The target is a DUF1488 domain-containing protein from Sphingomonas montanisoli.

Target sequence: MPYRTAIIGNLDLVEIDREGPIPAFVGKIDNRTLIVRFDVAALAKVAGKVGSGESVARALQARAPAIQAAAQTLLKGGFWTETEDGIEILVTALDL

Starting antibody Fv, numbered sequentially along each chain: VH: EVQLVQSGAEVKKPGASVKVSCKASGYTFTDGYMYWVRQAPGQGLEWIGEIILGSGDTNFNEKFKSRATLTVDTSTSTAYLELSSLRSEDTAVYYCARNTNEFYWGQGTLVTVSS VL: DIQMTQSPSSLSASVGDRVTITCKASQNIGEVLAWFQQKPGKAPKGLIRSASVLASGVPSRFSGSGSGTDFTLTISSLQPEDFATYYCQQLDDVPLTFGQGTKVEIK

Predicted complex (target, then binder):
């Protein structure tokens, strides 16, 4: 199983522009791109009541080790999907 | 909505092979993987192996590796487990299962191996 | 292979009781553990992933905890529909082994 033994490396915070800037972490596992996305509740939990995009980004970066650990657990458990761009993992509020 | 629908019950003699199907619907078939579990009557759950639906890459419990084959048919969104050289102790309900954002399980397929 | 040991093997409890089921891994598996409920004649139903994360639609009386080797499933107030067999599964390393199960009977 190529992904079960894969170690998630360094994650970089980016903004994915679909309907406006949406924060995500991007990294690699083996030769594949990994995208770590968040549901609305997870973003609210991390950022609290702050409405600024910069404040959300700073809050997410401060939690990066916990987010990486959550993503690693989800990857091993098989809780991922494959898209044309790579592997996606959704981190929910309950994962944090 | 995601559904996994398995083929019907089978009765086999020792030494035969069985092929159980698991048809997926309600999502893109190739965007994850599927695994297989069996449960002998009155017993616990036993993991058999897994297959990545897009690439066909597999992992097996060593117990089954010499007798089990996992395949996919992307045109019909169907995964298959084939178990050969059947013995009476292979009598079990066989399940397909998939993790994505949630847990998904097929309804199970009873395979009975008897003389 | 990672051995998963559940205890107890069975228990009887009354409606409203707090029920605790434990699962011990033979080596550190982090939090890569799931819990399942299975009723007779049915496929297993996923309750918890990642040791503590409830699956969608699972009642809040169910909770999971633990990391490393020791894990616990708790039902805070047992209901008649919770009569079932419960399994843990480690998802850290192949083969992805299950515990032997815990049968919960309503008194």
């Amino acid at each position: 199983m190529p992904y079960r033994t894969a170690i998630i490396g360094n994650l970089d915070l980016v903004e994915i522009d679909r309907e406006g800037p949406i924060p995500a972490f991007v990294g690699k596992i083996d030769n594949r791109t990994l995208i770590v996305r968040f549901d609305v509740a997870a973003l609210a939990k991390v950022a609290g009541k702050v409405g600024s995009g910069e404040s959300v980004a700073r809050a997410l970066q401060a939690r990066a080790p916990a987010i990486q650990a959550a993503a690693q657990t989800l990857l091993k458990g098989g809780f991922w999907t494959e898209t044309e761009d790579g592997i996606e993992i959704l981190v929910t509020a309950l994962d944090l | 909505e995601v559904q996994l629908v398995q083929s019907g019950a089978e009765v086999k003699k020792p030494g035969a092979s069985v092929k159980v199907s698991c048809k997926a619907s309600g999502y893109t078939f190739t965007d994850g993987y599927m695994y297989w579990v069996r449960q002998a009557p009155g017993q616990g759950l036993e993991w058999i192996g897994e297959i990545i639906l897009g690439s066909g890459d597999t992992n097996f419990n060593e117990k089954f590796k010499s007798r089990a084959t996992l395949t996919v048919d992307t045109s019909t969104s169907t995964a298959y487990l084939e178990l050969s050289s059947l013995r009476s102790e292979d009598t079990a309900v066989y399940y397909c299962a998939r993790n994505t954002n949630e847990f998904y399980w097929g309804q199970g397929t009873l395979v009975t191996v008897s003389s | 292979d990672i051995q998963m040991t559940q205890s107890p093997s069975s228990l009887s409890a009354s409606v409203g009781d707090r029920v605790t089921i434990t699962c011990k891994a033979s080596q550190n598996i982090g939090e890569v553990l799931a819990w399942f409920q299975q009723k007779p004649g049915k496929a297993p139903k996923g309750l918890i992933r990642s040791a503590s994360v409830l699956a969608s639609g699972v009642p809040s009386r169910f909770s999971g905890s633990g990391s490393g080797t020791d894990f616990t499933l708790t039902i805070s107030s047992l209901q008649p529909e919770d009569f079932a067999t419960y399994y843990c599964q480690q998802l850290d390393d192949v083969p992805l082994t299950f515990g032997q199960g815990t049968k919960v009977e309503i008194k």

All structures and outcomes here are a model's predictions, plausible but never checked by measurement.

## Round 1

Problem: What does heavy N59E + F103Y do to the starting design?

Solution: Computed binding holds about level, so neither substitution is kept. In CDR-H2, Glu59 gives up asparagine's hydrogen bond to the backbone of target Met1 and rests against Pro2. In CDR-H3, tyrosine meets target Phe79 as phenylalanine did.

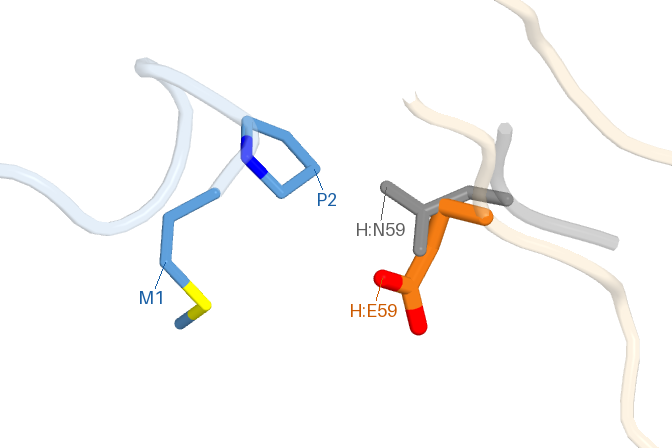
Heavy N59E beside target Met1 and Pro2, with the old side chain gray, the new one orange and target residues blue. Dashes in these pictures mark polar contacts in a single prediction; the discussion ignores those that don't recur across predictions.

## Round 2

Problem: How does heavy Y33D + light S50H fare?

Solution: The pair is predicted to impair binding and is dropped. Heavy Asp33, in CDR-H1, forms a salt bridge with target Arg4 but loses tyrosine's packing against Met1, Gly78 and Trp80. Light His50, in CDR-L2, adds a hydrogen bond to target Asp95. These polar gains may not repay the lost nonpolar contact.

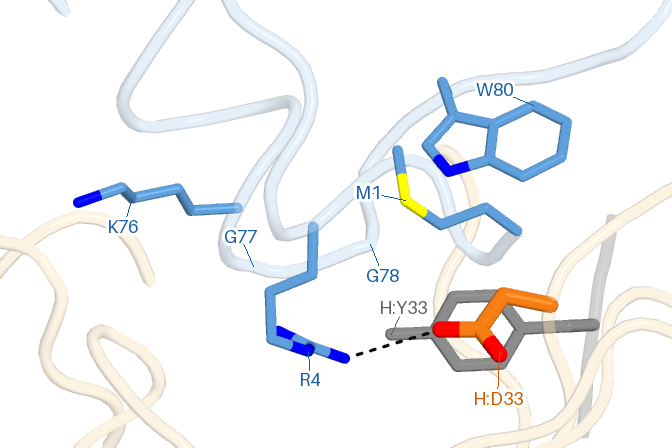
Heavy Y33D with target Met1, Arg4, Gly78 and Trp80.

## Round 3

Problem: What follows from heavy D31G + T100Y?

Solution: Computed binding goes up, making this the working design. In CDR-H3, Thr100 lay against target Thr81, while tyrosine's broad ring also reaches Trp80. In CDR-H1, Gly31 loses a backbone hydrogen bond to target Glu82 but removes a negative charge beside it. Either substitution could be responsible.

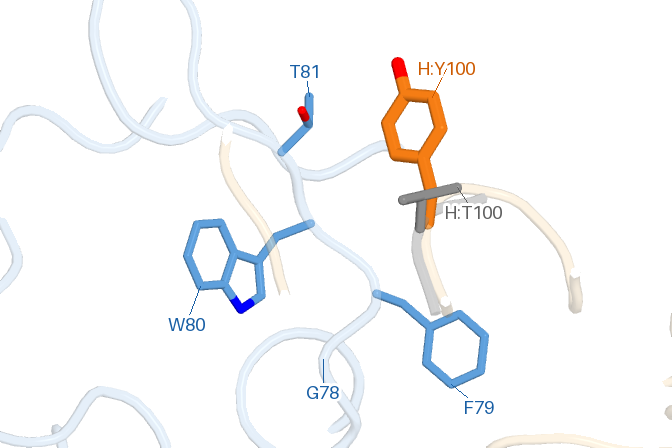
Heavy T100Y with target Trp80 and Thr81.

## Round 4

Problem: Where does heavy Y100S + light I29V leave the working design?

Solution: Predicted binding is about the same, and neither is adopted. Heavy Ser100 only grazes target Trp80 and Thr81, and light position 29 makes no lasting contact either way. The tyrosine ring therefore seems dispensable.

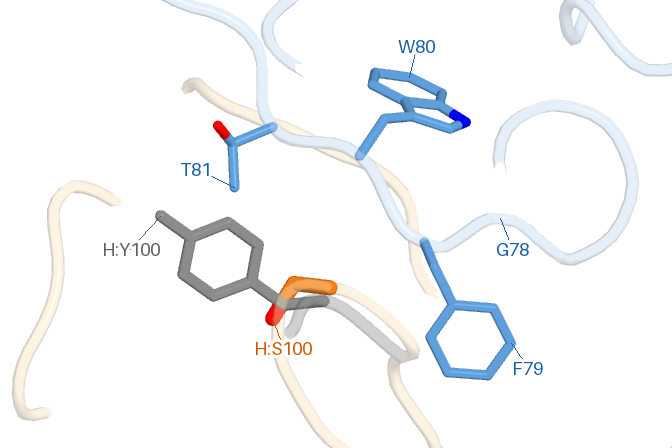
Heavy Y100S with target Trp80 and Thr81.

## Round 5

Problem: What comes of heavy Y100Q + light V32E + light L96D?

Solution: The variant scores below the working design, which stands. Heavy Gln100 loses target Trp80. Light Glu32, in CDR-L1, adds a hydrogen bond to the backbone of target Gly77, and light Asp96, in CDR-L3, swaps leucine's packing on target Arg4 for a salt bridge. Stripping water from the new acids may cost more than their bonds return.

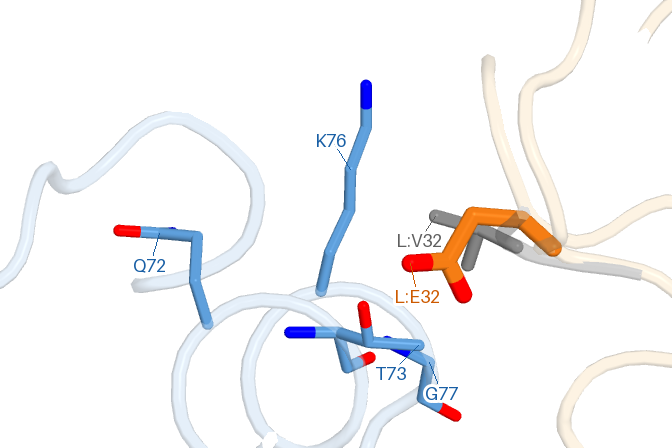
Light V32E with target Thr73, Lys76 and Gly77.

## Round 6

Problem: How does heavy G31N + N99R compare?

Solution: Computed binding goes down, and both are discarded. Asn31 gains hydrogen bonds to target Thr81 and Glu82. In CDR-H3, Arg99 preserves asparagine's bond to the backbone of target Gly77 but brings positive charge near target Arg4, a plausible source of repulsion.

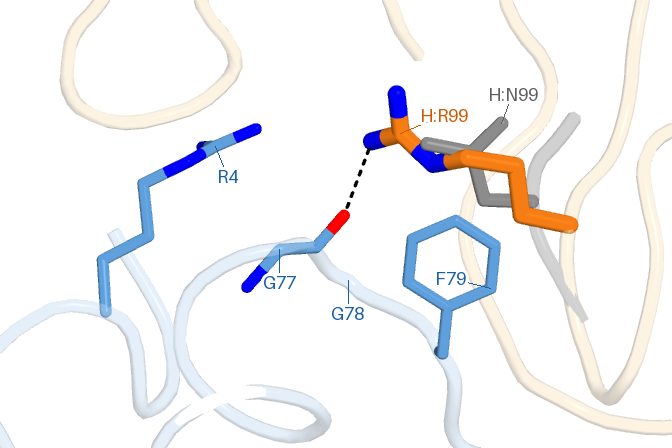
Heavy N99R with target Arg4, Gly77 and Phe79.

## Round 7

Problem: What happens with heavy G31K + heavy Y100W + light S50Y?

Solution: Predicted binding falls sharply, so none is kept. The model cannot place this antibody reliably, leaving no contacts to explain the drop. All three side chains grow, so crowding is one guess.

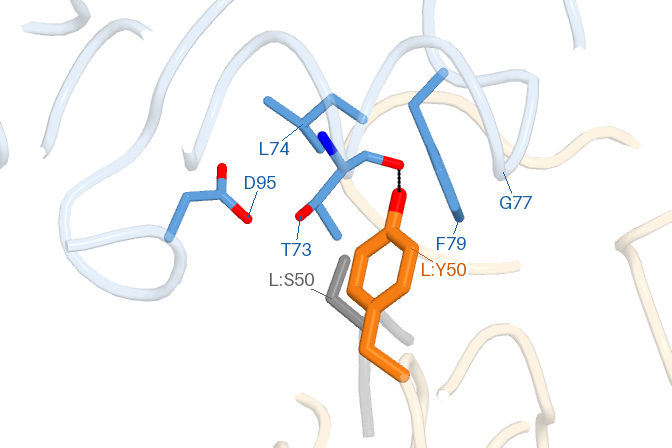
Light S50Y with target Thr73, Leu74 and Asp95.

## Round 8

Problem: What is the effect of heavy Y33Q + light R49I + light L91P?

Solution: The trio is predicted to impair binding and is set aside. Heavy Gln33 retains target Trp80 but loses Arg4 and Gly78. Light Ile49, a framework residue, loses arginine's salt bridge to target Asp95 and its contact with Leu74. Light Pro91, in CDR-L3, preserves leucine's contacts, which points suspicion toward the other two.

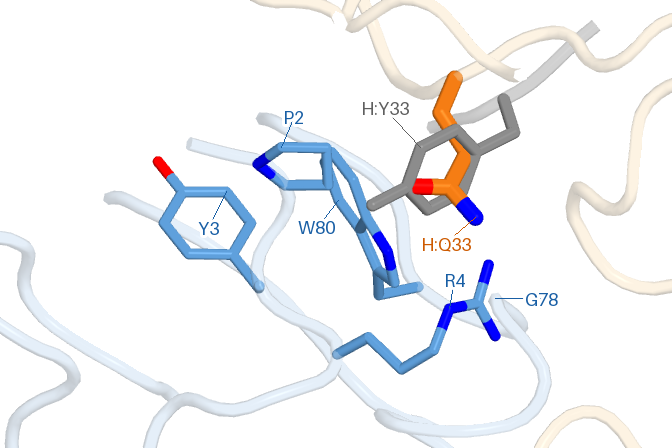
Heavy Y33Q with target Arg4, Gly78 and Trp80.

## Round 9

Problem: How does heavy F103M + light E31R turn out?

Solution: It scores above the working design and replaces it. Flexible heavy Met103 packs against target Phe79, as phenylalanine did, and light position 31, in CDR-L1, still just brushes target Thr73. Heavy Thr30 gains a hydrogen bond to target Thr81, but the substituted residues' own contacts leave the gain unexplained.

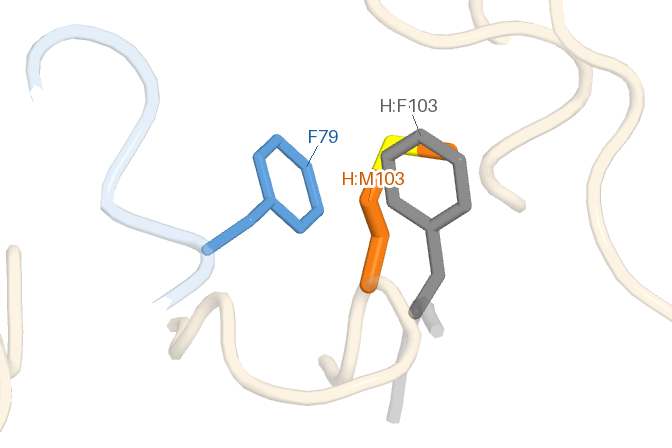
Heavy F103M with target Phe79.

## Round 10

Problem: What does light S50T + L91D bring?

Solution: Computed binding goes down, and the working design stays. Thr50 presses more closely on target Thr73. Asp91 still touches target Gly77 and hydrogen-bonds to Arg4 through its backbone, but forms no salt bridge, so its charge may be poorly compensated.

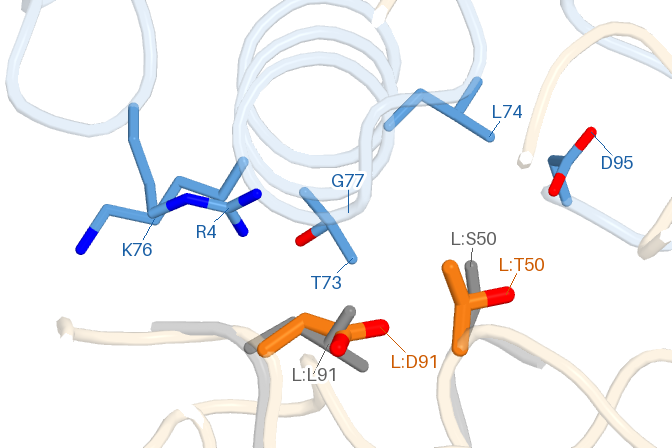
Light S50T + L91D with target Arg4, Thr73 and Gly77.

## Round 11

Problem: What results from heavy Y33L + heavy G54R + light V53I?

Solution: Together they are predicted to improve binding, and all are carried forward. Heavy Leu33 keeps only target Trp80 among tyrosine's partners but, unlike aspartate or glutamine, is hydrophobic. Heavy Arg54, in CDR-H2, reaches target Glu82, Thr83 and Glu84, which glycine did not. That acidic stretch may offset the nearby positive charge of target Arg32. Light Ile53, in CDR-L2, retains valine's contacts with target Leu94 and Asp95.

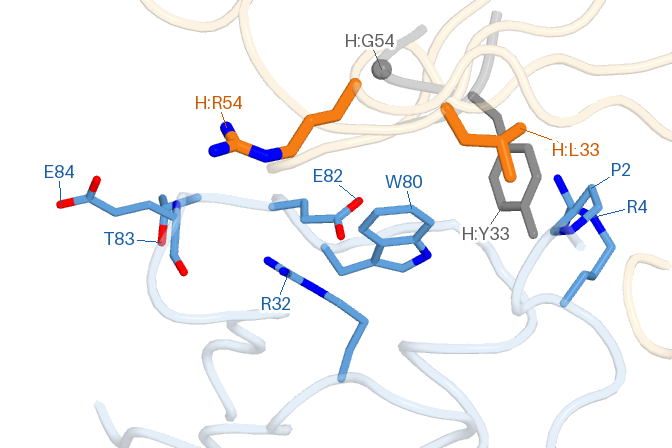
Heavy Y33L + G54R with target Arg32, Trp80, Glu82 and Glu84.

## Round 12

Problem: How does heavy N99T + light D92E perform?

Solution: The variant scores below the working design and is dropped. Heavy Thr99 hydrogen-bonds to the target backbone at Gly78 instead of Gly77. Light Glu92, in CDR-L3, retains the salt bridge to target Lys76. The partners scarcely change, so the penalty may lie in geometry.

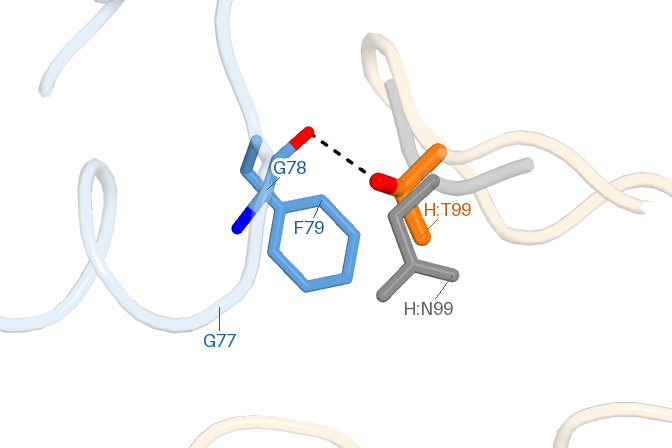
Heavy N99T with target Gly77, Gly78 and Phe79.

## Round 13

Problem: What follows from heavy R54H + Y100M?

Solution: Computed binding goes down, so neither stays. The shorter His54 reaches target Glu82 but not Thr83 or Glu84. Met100 loses target Trp80 and only skims Thr81. Thinner contact at both sites may be the cause, though serine at 100 was tolerated.

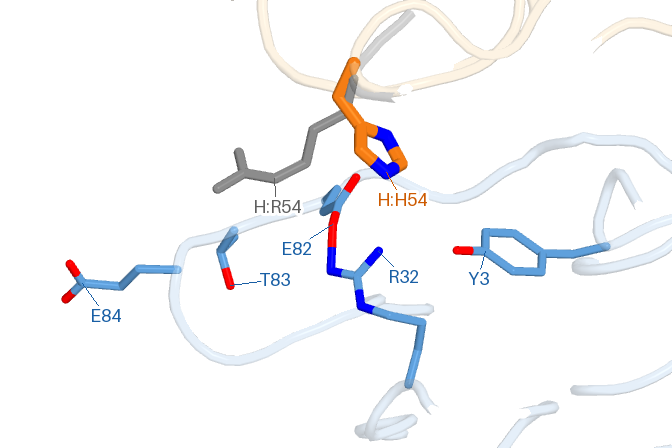
Heavy R54H with target Glu82, Thr83 and Glu84.

## Round 14

Problem: What does heavy N99A + light S50N do?

Solution: The pair is predicted to impair binding and is discarded. Light Asn50 gains a hydrogen bond to target Asp95, but heavy Ala99 has no side-chain donor for the backbone of target Gly77, and heavy Met103 loses target Phe79. The lost bond may matter, although Arg99 kept it and that variant also scored lower.

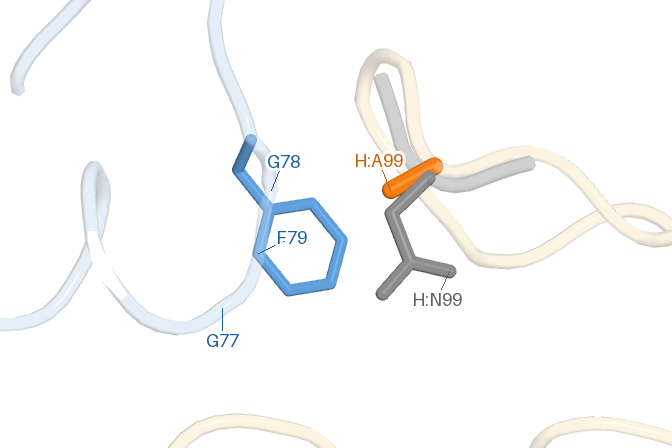
Heavy N99A with target Gly77, Gly78 and Phe79.

## Round 15

Problem: How does heavy I52Y + light V94D fare?

Solution: Computed binding goes up, giving a new working design. In CDR-H2, heavy Tyr52 keeps isoleucine's packing on target Tyr3 and Trp80, trades Met1 for Pro2, and adds hydrogen bonds to the backbone of Tyr3 and Arg4. In CDR-L3, light Asp94 forms a salt bridge with target Arg4, which valine hardly touched, so the charge pair apparently costs little packing. Heavy Asp57 also pairs with target Arg32.

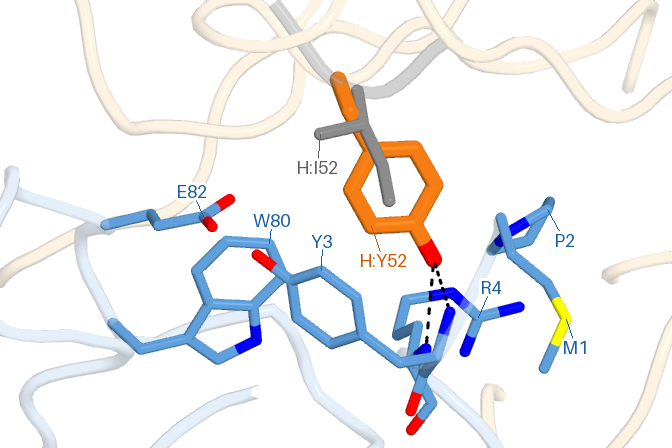
Heavy I52Y with target Pro2, Tyr3, Arg4 and Trp80.

## Round 16

Problem: What comes of heavy T28S + G31Q + R54G?

Solution: Predicted binding barely moves, and the working design is retained. Position 28 makes no stable contact either way. Gly54 gives up target Glu82, Thr83 and Glu84, while Gln31 now lies against Thr81, Glu82 and Thr83, perhaps compensating.

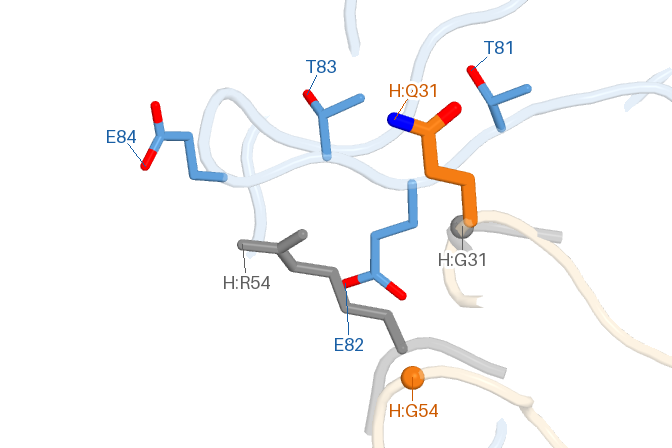
Heavy G31Q + R54G with target Thr81, Glu82, Thr83 and Glu84.

## What the target wants

The best design comes from round 15 and scores far above the start, with a confidently predicted interface. It carries heavy D31G + Y33L + I52Y + G54R + F103M + T100Y and light E31R + V53I + V94D.

Final sequence: VH: EVQLVQSGAEVKKPGASVKVSCKASGYTFTGGLMYWVRQAPGQGLEWIGEIYLRSGDTNFNEKFKSRATLTVDTSTSTAYLELSSLRSEDTAVYYCARNYNEMYWGQGTLVTVSS VL: DIQMTQSPSSLSASVGDRVTITCKASQNIGRVLAWFQQKPGKAPKGLIRSASILASGVPSRFSGSGSGTDFTLTISSLQPEDFATYYCQQLDDDPLTFGQGTKVEIK

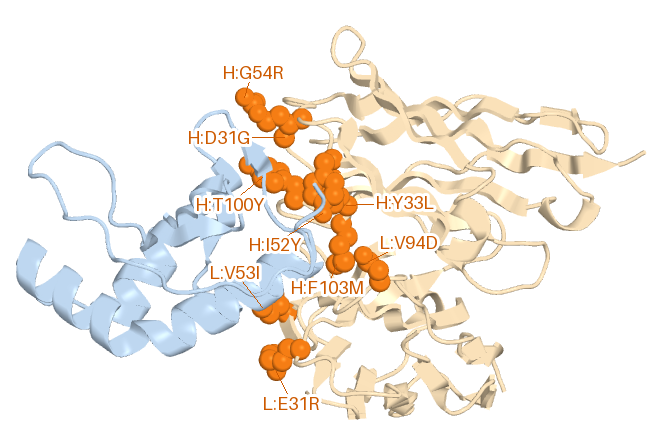
The final complex, with the target pale blue, the binder pale orange and side chains that differ from the start as orange spheres.

Every round combined substitutions, so preferences at single positions are inferences. Around target Phe79 and Trp80, the predictions favor hydrophobic or aromatic side chains: heavy Leu33, Tyr52 and Met103, with Tyr100 seemingly less critical. Heavy Asn99 supplies a compact, neutral donor to the backbone of target Gly77, and heavy Gly31 bonds backbone to backbone with target Glu82.

The predictions also favor matched charges: heavy Glu50 and light Asp94 for target Arg4, light Asp92 for target Lys76, heavy Asp57 for target Arg32, and light Arg49 for target Asp95. Heavy Arg54 covers the target's Glu82 to Glu84 stretch, though it appears replaceable when heavy 31 is glutamine.

They disfavor aspartate or glutamine at heavy 33, acids in place of the nonpolar light Val32, Leu91 and Leu96, and every tested replacement of heavy Asn99 or the small light Ser50. New salt bridges look most promising where they displace no existing packing.